# Side-chain changes in a minibinder against an Actinomycetes polyketide cyclase

The target was a protein of the polyketide cyclase / dehydrase and lipid transport family from Actinomycetes.

Target sequence: MTTTFENTVEIGRSRGEVFSYLAELGNLPAWNYAIKRTVRHSPGPVGVGTLYIQERSLPRPMTEELTVTAFEPDSLLRVSGGFGPYTGSSTYELTSAGDGGTLLRNTIELEPQGILSALAAIATRKVKSAVAENLLVLKKILES

Starting binder sequence: SDDEDDEDDAIIIYYIKKVIREIISLINHPPPNLSREERIRKIRILIRNLILLIDLLIFSQHKRKR

In silico complex, binder last:
């Protein structure tokens, strides 16, 4: 069963500035505390089909593959693949928020395994809260 | 909230203890008609679940410390 949740943040920068930073997934360790490194492993410009190899430190050291599955400059980025003990996708939608700002909506879809299905409410709450915190760090970086 | 996180952690810890007790029971008091292969398979599933629960607890506690 797929678990889906969403977080939003307003960032006082243009969609172009936000998207450029966000779409460079090598930046992930700077704003996502669970990620040690994310490195592109496919040729050509970033777009649908671009492959990344990601090393995560939390909840424990793991290596996972990510694929860009949607890419619309300044508007939409979806990354799909491994997410720790889950598989799933992270979709980022950008719209204008007035005064030159951006409203960023991040929708997460996860497929839990084993006992995490029985503890879905707890797991969802923890992951959703962690993602919200990561987005606040992203906002802080971009607005600095 | 800190109160909700404390309650969540208590629930996670309860399940960790429950799974550990099930593993110990299968080792010490296996059902008499359970094959060795099936007993190992059941323990393997329990260990996987235990790892998932510990991962969730580590994730929960690390977030609280930031």
């Amino acid at each position: 069963m797929t678990t889906t949740f969403e977080n939003t943040v307003e960032i006082g920068r243009s969609r172009g500035e936000v998207f450029s930073y966000l779409a460079e997934l090598g930046n992930l360790p700077a704003w996502n505390y669970a990620i040690k490194r994310t490195v592109r492993h496919s040729p050509g410009p970033v777009g649908v089909g671009t492959l990344y190899i990601q090393e995560r430190s939390l909840p424990r050291p793991m290596t996972e593959e990510l694929t860009v599955t949607a890419f619309e400059p300044d508007s939409l980025l979806r990354v799909s693949g491994g997410f720790g003990p889950y598989t799933g996708s992270s979709t980022y939608e950008l719209t204008s928020a007035g005064d030159g700002g951006t409203l960023l909506r991040n929708t997460i879809e996860l497929e839990p395994q084993g006992i995490l299905s029985a503890l879905a409410a707890i797991a969802t709450r923890k992951v959703k809260s962690a993602v919200a915190e990561n987005l606040l760090v992203l906002k802080k970086i971009l607005e600095s | 909230s800190d109160d909700e996180d404390d309650e969540d952690d208590a629930i996670i810890i309860y399940y960790i203890k429950k799974v550990i007790r099930e593993i110990i029971s299968l080792i010490n008091h296996p059902p008499p008609n359970l094959s060795r292969e099936e007993r190992i398979r059941k323990i393997r599933i329990l260990i996987r679940n235990l790892i998932l629960l510990i991962d969730l607890l580590i994730f929960s506690q690390h977030k609280r410390k930031r």

All structures and binding effects described here came from computation, and none was measured.

## Round 1: K18G, H62Y, K63Q

Once K18G, H62Y and K63Q were made, the binder was predicted to grip the target more tightly than the starting design, and it became the current lead. On helix 2, Q63 traded the lysine's hydrogen bond with target S129 for one with the backbone of target K126. Y62 kept the histidine's contact with target L58 but not Y33, and position 18 had no stable contact either way. Binder Y15 and L56 also reached target I115 and L119, respectively. Closer nonpolar packing may have helped, but no single change could be credited.

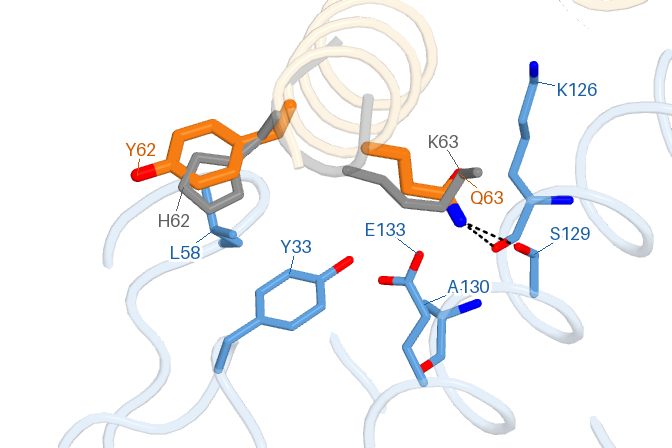
K63Q and H62Y near target Y33, L58, K126 and S129, with old side chains in gray, new ones in orange and target residues in blue. Throughout, dashed lines are the polar contacts of just the one model drawn; the text goes by what most predictions agree on, which may be fewer bonds.

## Round 2: I11L, Y15F, N49E, L56E

Binding was evaluated for I11L, Y15F, N49E and L56E, which together hurt it badly in the prediction. On helix 1, L11 and F15 added contacts with target L119 and A118, respectively. On helix 2, E49 lost the asparagine's hydrogen bond to the target I115 backbone, and E56 left target L119 while forming a hydrogen bond to target Y86. Placing a carboxylate against target L116 and A123 probably cost more than that bond repaid.

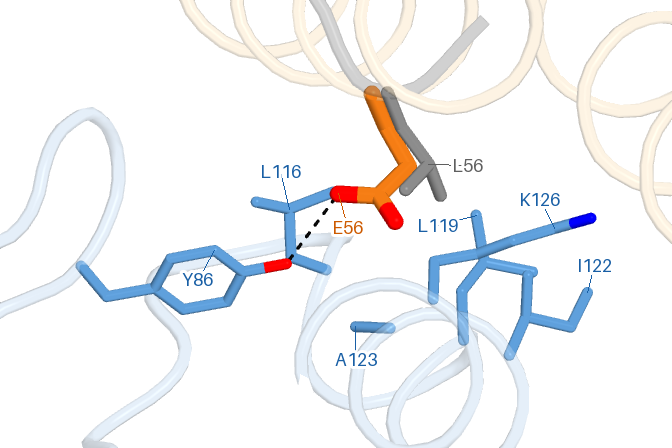
L56E among target Y86, L116, L119 and A123.

## Round 3: E38Q, S60V

E38Q and S60V, compared with the current lead, produced much looser predicted binding. Position 38 had no lasting contact in either form. V60 still touched target K126 but lacked the hydroxyl with which serine had hydrogen-bonded to it. Binder D8 also stopped packing against that lysine, and binder N49 lost its backbone hydrogen bond, suggesting a disturbance beyond the changed site.

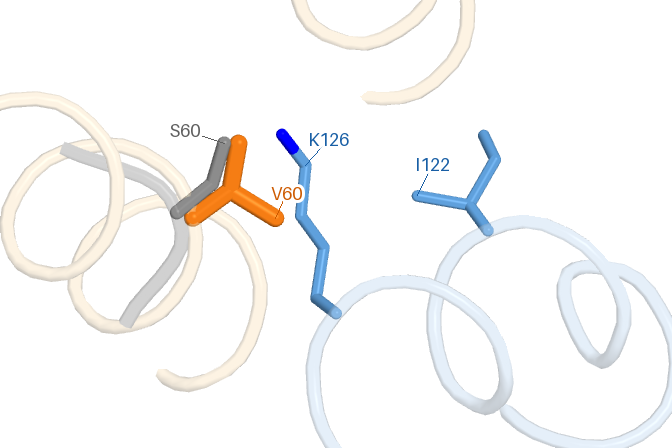
S60V beside target I122 and K126.

## Round 4: N49Q, L56A

Predicted affinity for the N49Q, L56A variant fell sharply. The complex could not be modelled reliably, so the new contacts were unknown. Glutamine lengthened the side chain that had bonded to the target I115 backbone, and alanine removed most of the one that had covered target L116, L119 and A123. Either could have unseated helix 2.

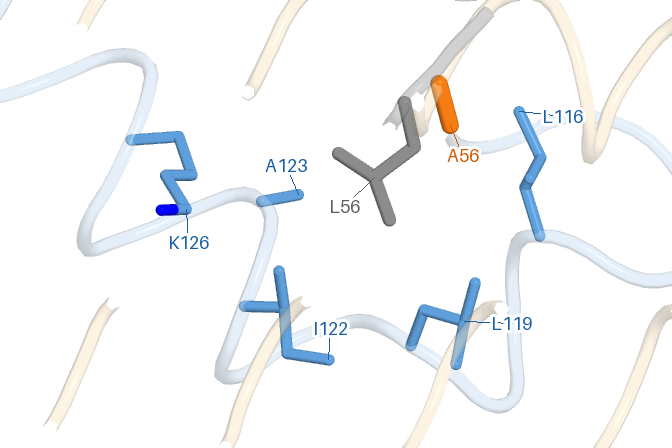
L56A with target L116, L119, I122 and A123.

## Round 5: E4G, R66M

The computed effect of E4G and R66M on binding was unfavorable. Near the start of helix 1, G4 gave up the glutamate's salt bridge to target R125. At the binder's C-terminus, M66 stayed against target Y33 but could not replace the arginine's salt bridge to target E133. These peripheral charge pairs appeared useful, although their contributions were not separated.

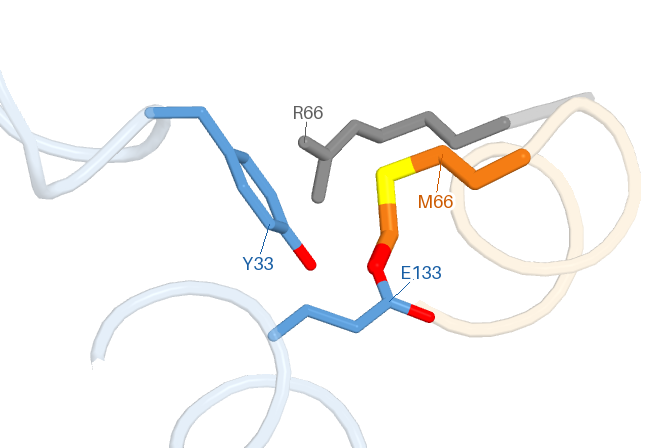
R66M near target Y33 and E133.

## Round 6: I11T, I16M, E22K, I58T

The model suggested that I11T, I16M, E22K and I58T left affinity higher than before, and this variant became the current lead. T11, branched like isoleucine but smaller and more polar, kept the contact with target I122. Binder position 58 still only grazed target P59, and positions 16 and 22 had no persistent contacts. The contacts did not explain the gain.

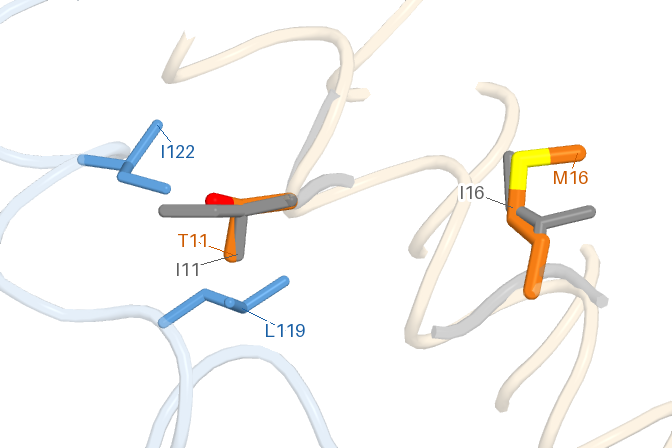
I11T and I16M with target L119 and I122.

## Round 7: D8E, T11M, D55V

With D8E, T11M and D55V in place, the binder was expected to hold the target far more loosely than the current lead. No dependable binding arrangement emerged. Binder D8 had formed salt bridges with target R125 and K126, and binder D55 with target R60. Valine removed the latter charge, while longer side chains at 8 and 11 may have crowded target I122.

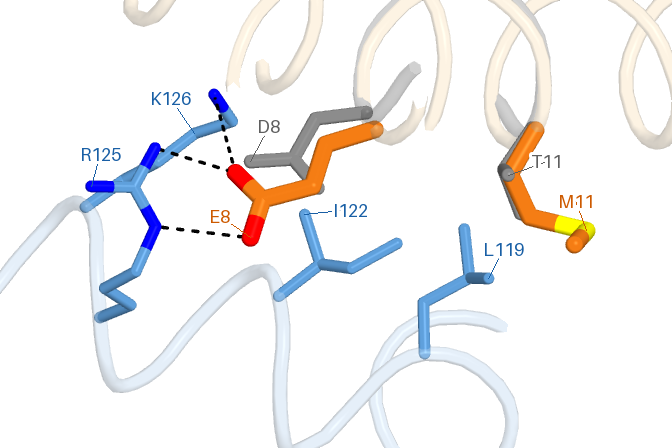
D8E and T11M near target I122, R125 and K126.

## Round 8: V19I, R48L, F59L, R66K

Evaluation of V19I, R48L, F59L and R66K indicated that they neither helped nor hurt predicted binding, and the current lead was retained. I19 lost a marginal contact with target I115, and L48 lost the arginine's hydrogen bond to target Q113. L59 kept target K126 and V127 but not A130, while K66 let go of target Y33 and E133. These contacts were either dispensable or offset, perhaps by a new one between binder L56 and target K126.

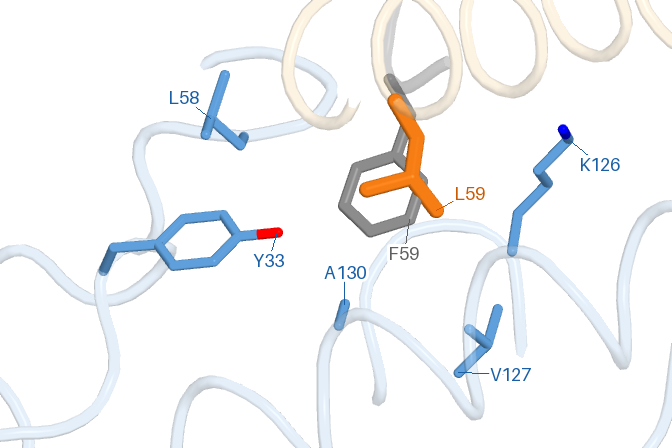
F59L near target K126, V127 and A130.

## Round 9: D8T, R48E

Relative to the current lead, D8T and R48E gave looser modelled binding. T8 still lay against target I122 and K126, but a hydrogen bond to target R125 replaced the aspartate's salt bridges. E48 lost the bond to target Q113. Since that bond had also disappeared in round 8 without a net penalty, the missing charge at position 8 was the likelier cause.

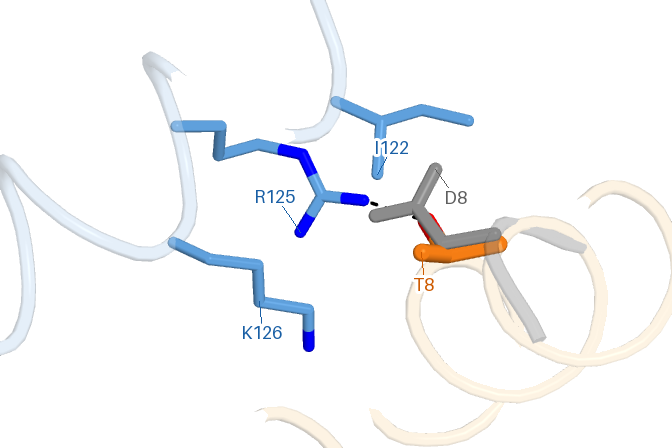
D8T beside target I122, R125 and K126.

## Round 10: I51L, L52F, D55E, F59Y

Predicted affinity dropped steeply for the variant carrying I51L, L52F, D55E and F59Y. Its placement on the target was too uncertain to assign contacts. In the current lead, binder I51 had brushed target R60, L52 had met target Q113 and L116, D55 had paired with target R60, and F59 had covered target V127 and A130. Enlarging positions 52, 55 and 59 together may have overfilled this face of helix 2.

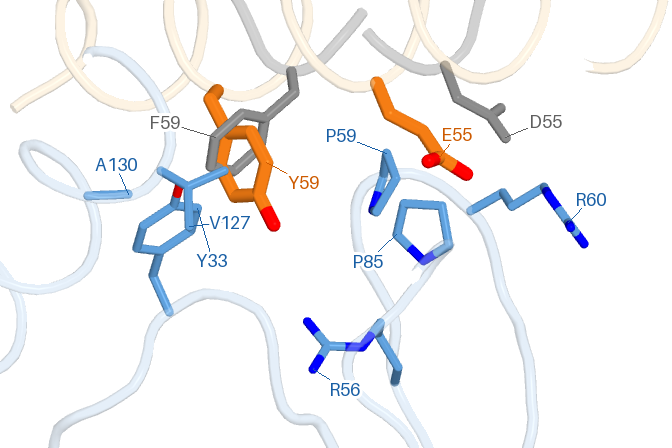
F59Y and D55E near target P59, R60, V127 and A130.

## Round 11: Y15R, L56F

Y15R and L56F had an unfavorable predicted effect on binding. R15 retained target I115 but lost the tyrosine's contacts with target A118 and L119, a nonpolar surface poorly suited to a charged group. F56 kept the leucine's partners and added target I122. That extra contact did not rescue the pair, and its own effect remained unresolved.

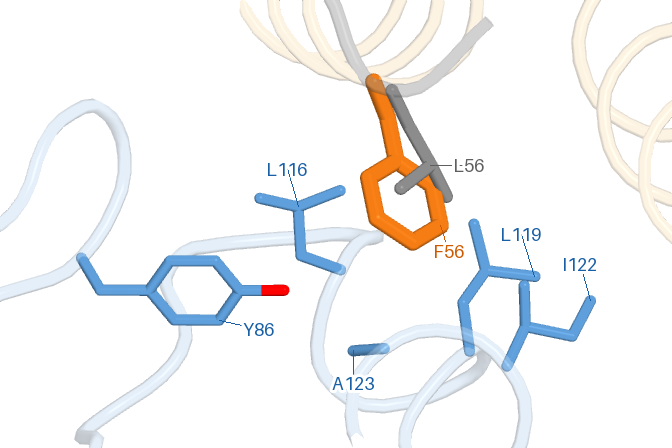
L56F among target L116, L119, I122 and A123.

## Round 12: D8Q, D55W

According to the model, D8Q and D55W left affinity far lower than before. Q8 touched target I122 and R125 but formed no salt bridge. W55 abandoned target R60 and spread across target P59, P85, Y86, L116 and V127. Binder D9 replaced D5 as a charge partner of target K126. The broader nonpolar contact apparently could not make up for the lost aspartates.

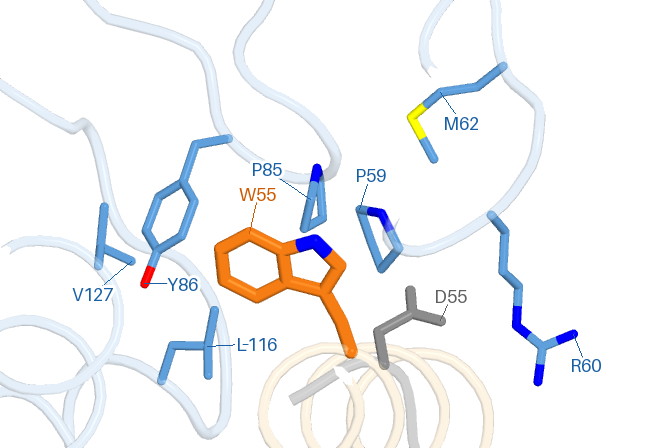
W55, from the D55W change, with target P59, R60, P85, Y86, L116 and V127.

## Round 13: D3E, F59A

Once D3E and F59A were introduced, the binder was predicted to grip more tightly than the current lead, which it replaced. Position 3 had no stable contact before or after. A59 gave up the phenylalanine's contacts with target K126, V127 and A130, while binder L56 gained target I122. Removing the ring may have let helix 2 settle better, though leucine had brought no net gain in round 8 and D3E was not tested separately.

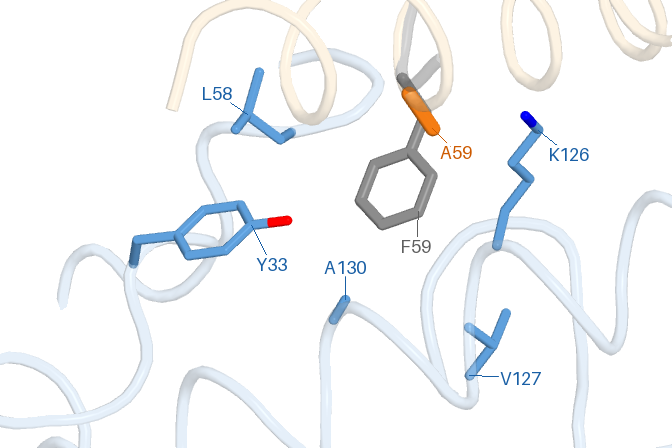
F59A near target K126, V127 and A130.

## Round 14: N49Y, Y62V

Binding was computed for N49Y and Y62V, which harmed it severely. Y49 rested against target G114 and I115 but lost the hydrogen bond to the I115 backbone, as E49 had. V62 touched target Y33 and L58, both of which the tyrosine reached in the current lead, but with a smaller side chain. The lost bond and reduced packing surface were both plausible causes.

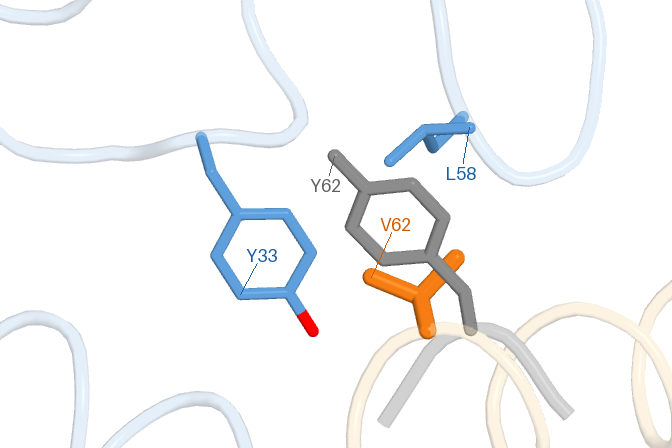
Y62V beside target Y33 and L58.

## Round 15: S60V, R64K

S60V and R64K, set against the current lead, produced much weaker predicted binding. V60 again lost the hydrogen bond to target K126. Binder D5 lost its salt bridge to that lysine, and binder D8 and Q63 no longer packed against it. Here and in round 3, the accompanying change lay at a position without stable contacts, which strongly implicated S60V. Serine may have helped position the lysine for its other partners.

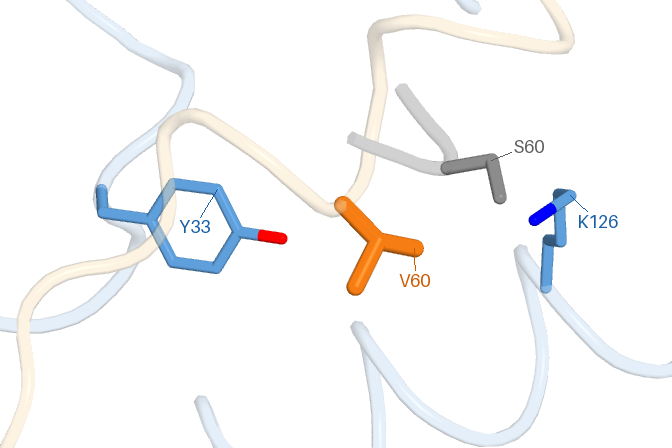
S60V with target Y33 and K126.

## Round 16: Y15N, L52G, T58E, Y62R

Predicted affinity for the Y15N, L52G, T58E and Y62R variant went down greatly. N15 only skimmed target I115 and L119, and G52 scarcely reached target L116. E58 had a fainter contact with target P59 than the threonine, while R62 kept target Y33 and L58. Stripping nonpolar surface from both binder helices probably contributed, and glycine may also have destabilized helix 2.

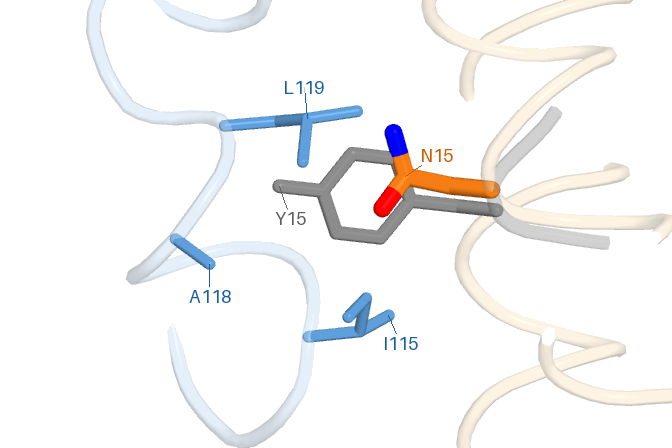
Y15N near target I115, A118 and L119.

## Round 17: N49Y, S60M, Y62L

The modelled effect of N49Y, S60M and Y62L was strongly unfavorable. No trustworthy complex was obtained. The changes removed the side chains that had hydrogen-bonded to target I115 and K126, along with the ring beside target Y33 and L58. The result agreed with earlier losses involving these positions but did not distinguish among them.

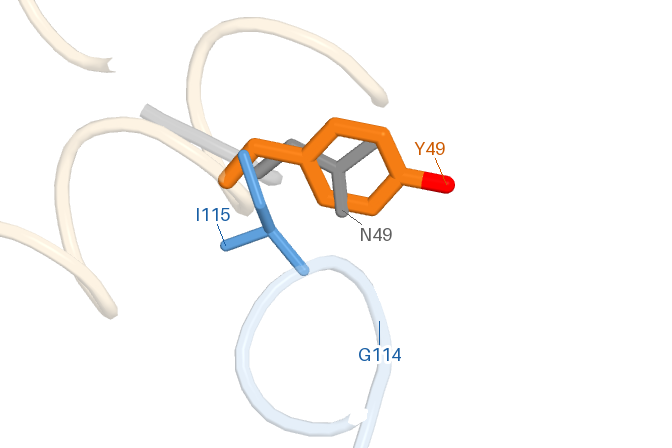
N49Y beside target G114 and I115.

## Round 18: R41E, R48N

The model suggested that R41E and R48N left affinity about where it was, and they were not carried forward. Neither helix 2 position held a stable contact before or after, as binder R48 no longer bonded to target Q113 in the current lead. Their charge appeared to matter little.

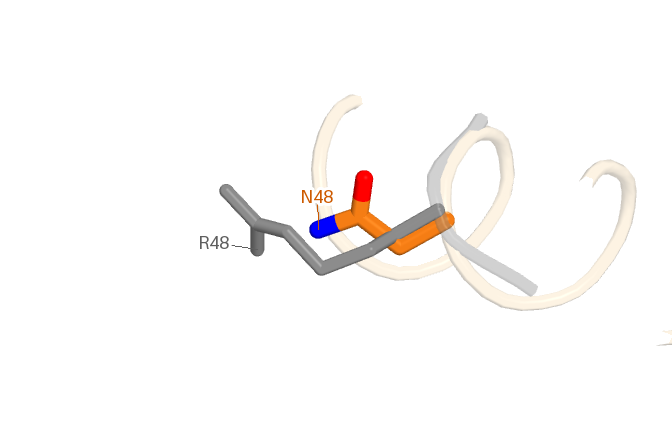
R48N, with no target residue close enough to be drawn.

## Final design

The best design was that of round 13, with a confidently modelled interface and far better predicted binding than the start. It carried D3E, I11T, I16M, K18G, E22K, I58T, F59A, H62Y and K63Q.

Final binder sequence: SDEEDDEDDATIIYYMKGVIRKIISLINHPPPNLSREERIRKIRILIRNLILLIDLLTASQYQRKR

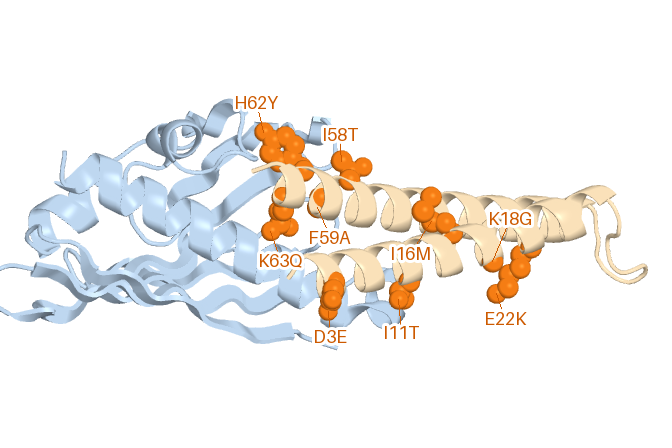
The final complex, with the target in pale blue, the binder in pale orange and side chains that differ from the start as orange spheres.

## What the predictions favored against this target

The predictions favored nonpolar coverage of the target helix running through I115, L116, A118, L119, I122 and A123, supplied by binder Y15, L52, L53 and L56, with T11 sufficient beside target I122. Around this core, they favored acidic binder residues facing basic target residues: E4, D5 and especially D8 at target R125 and K126, and D55 at target R60.

Short polar side chains were preferred at binder N49, which bonded to the target I115 backbone, and S60, which bonded to target K126. Every variant replacing either fared much worse. The best design also placed Q63 at the target K126 backbone, Y62 against target Y33 and L58, and R66 opposite target E133, although R66 could be replaced in one combination. Alanine sufficed at binder position 59, and positions 41 and 48 were tolerant.

Because changes came in groups, these preferences were inferences. The predictions argued against charging or shrinking the nonpolar core, neutralizing binder D8 or D55, and trading the hydrogen bonds of binder N49 and S60 for bulk.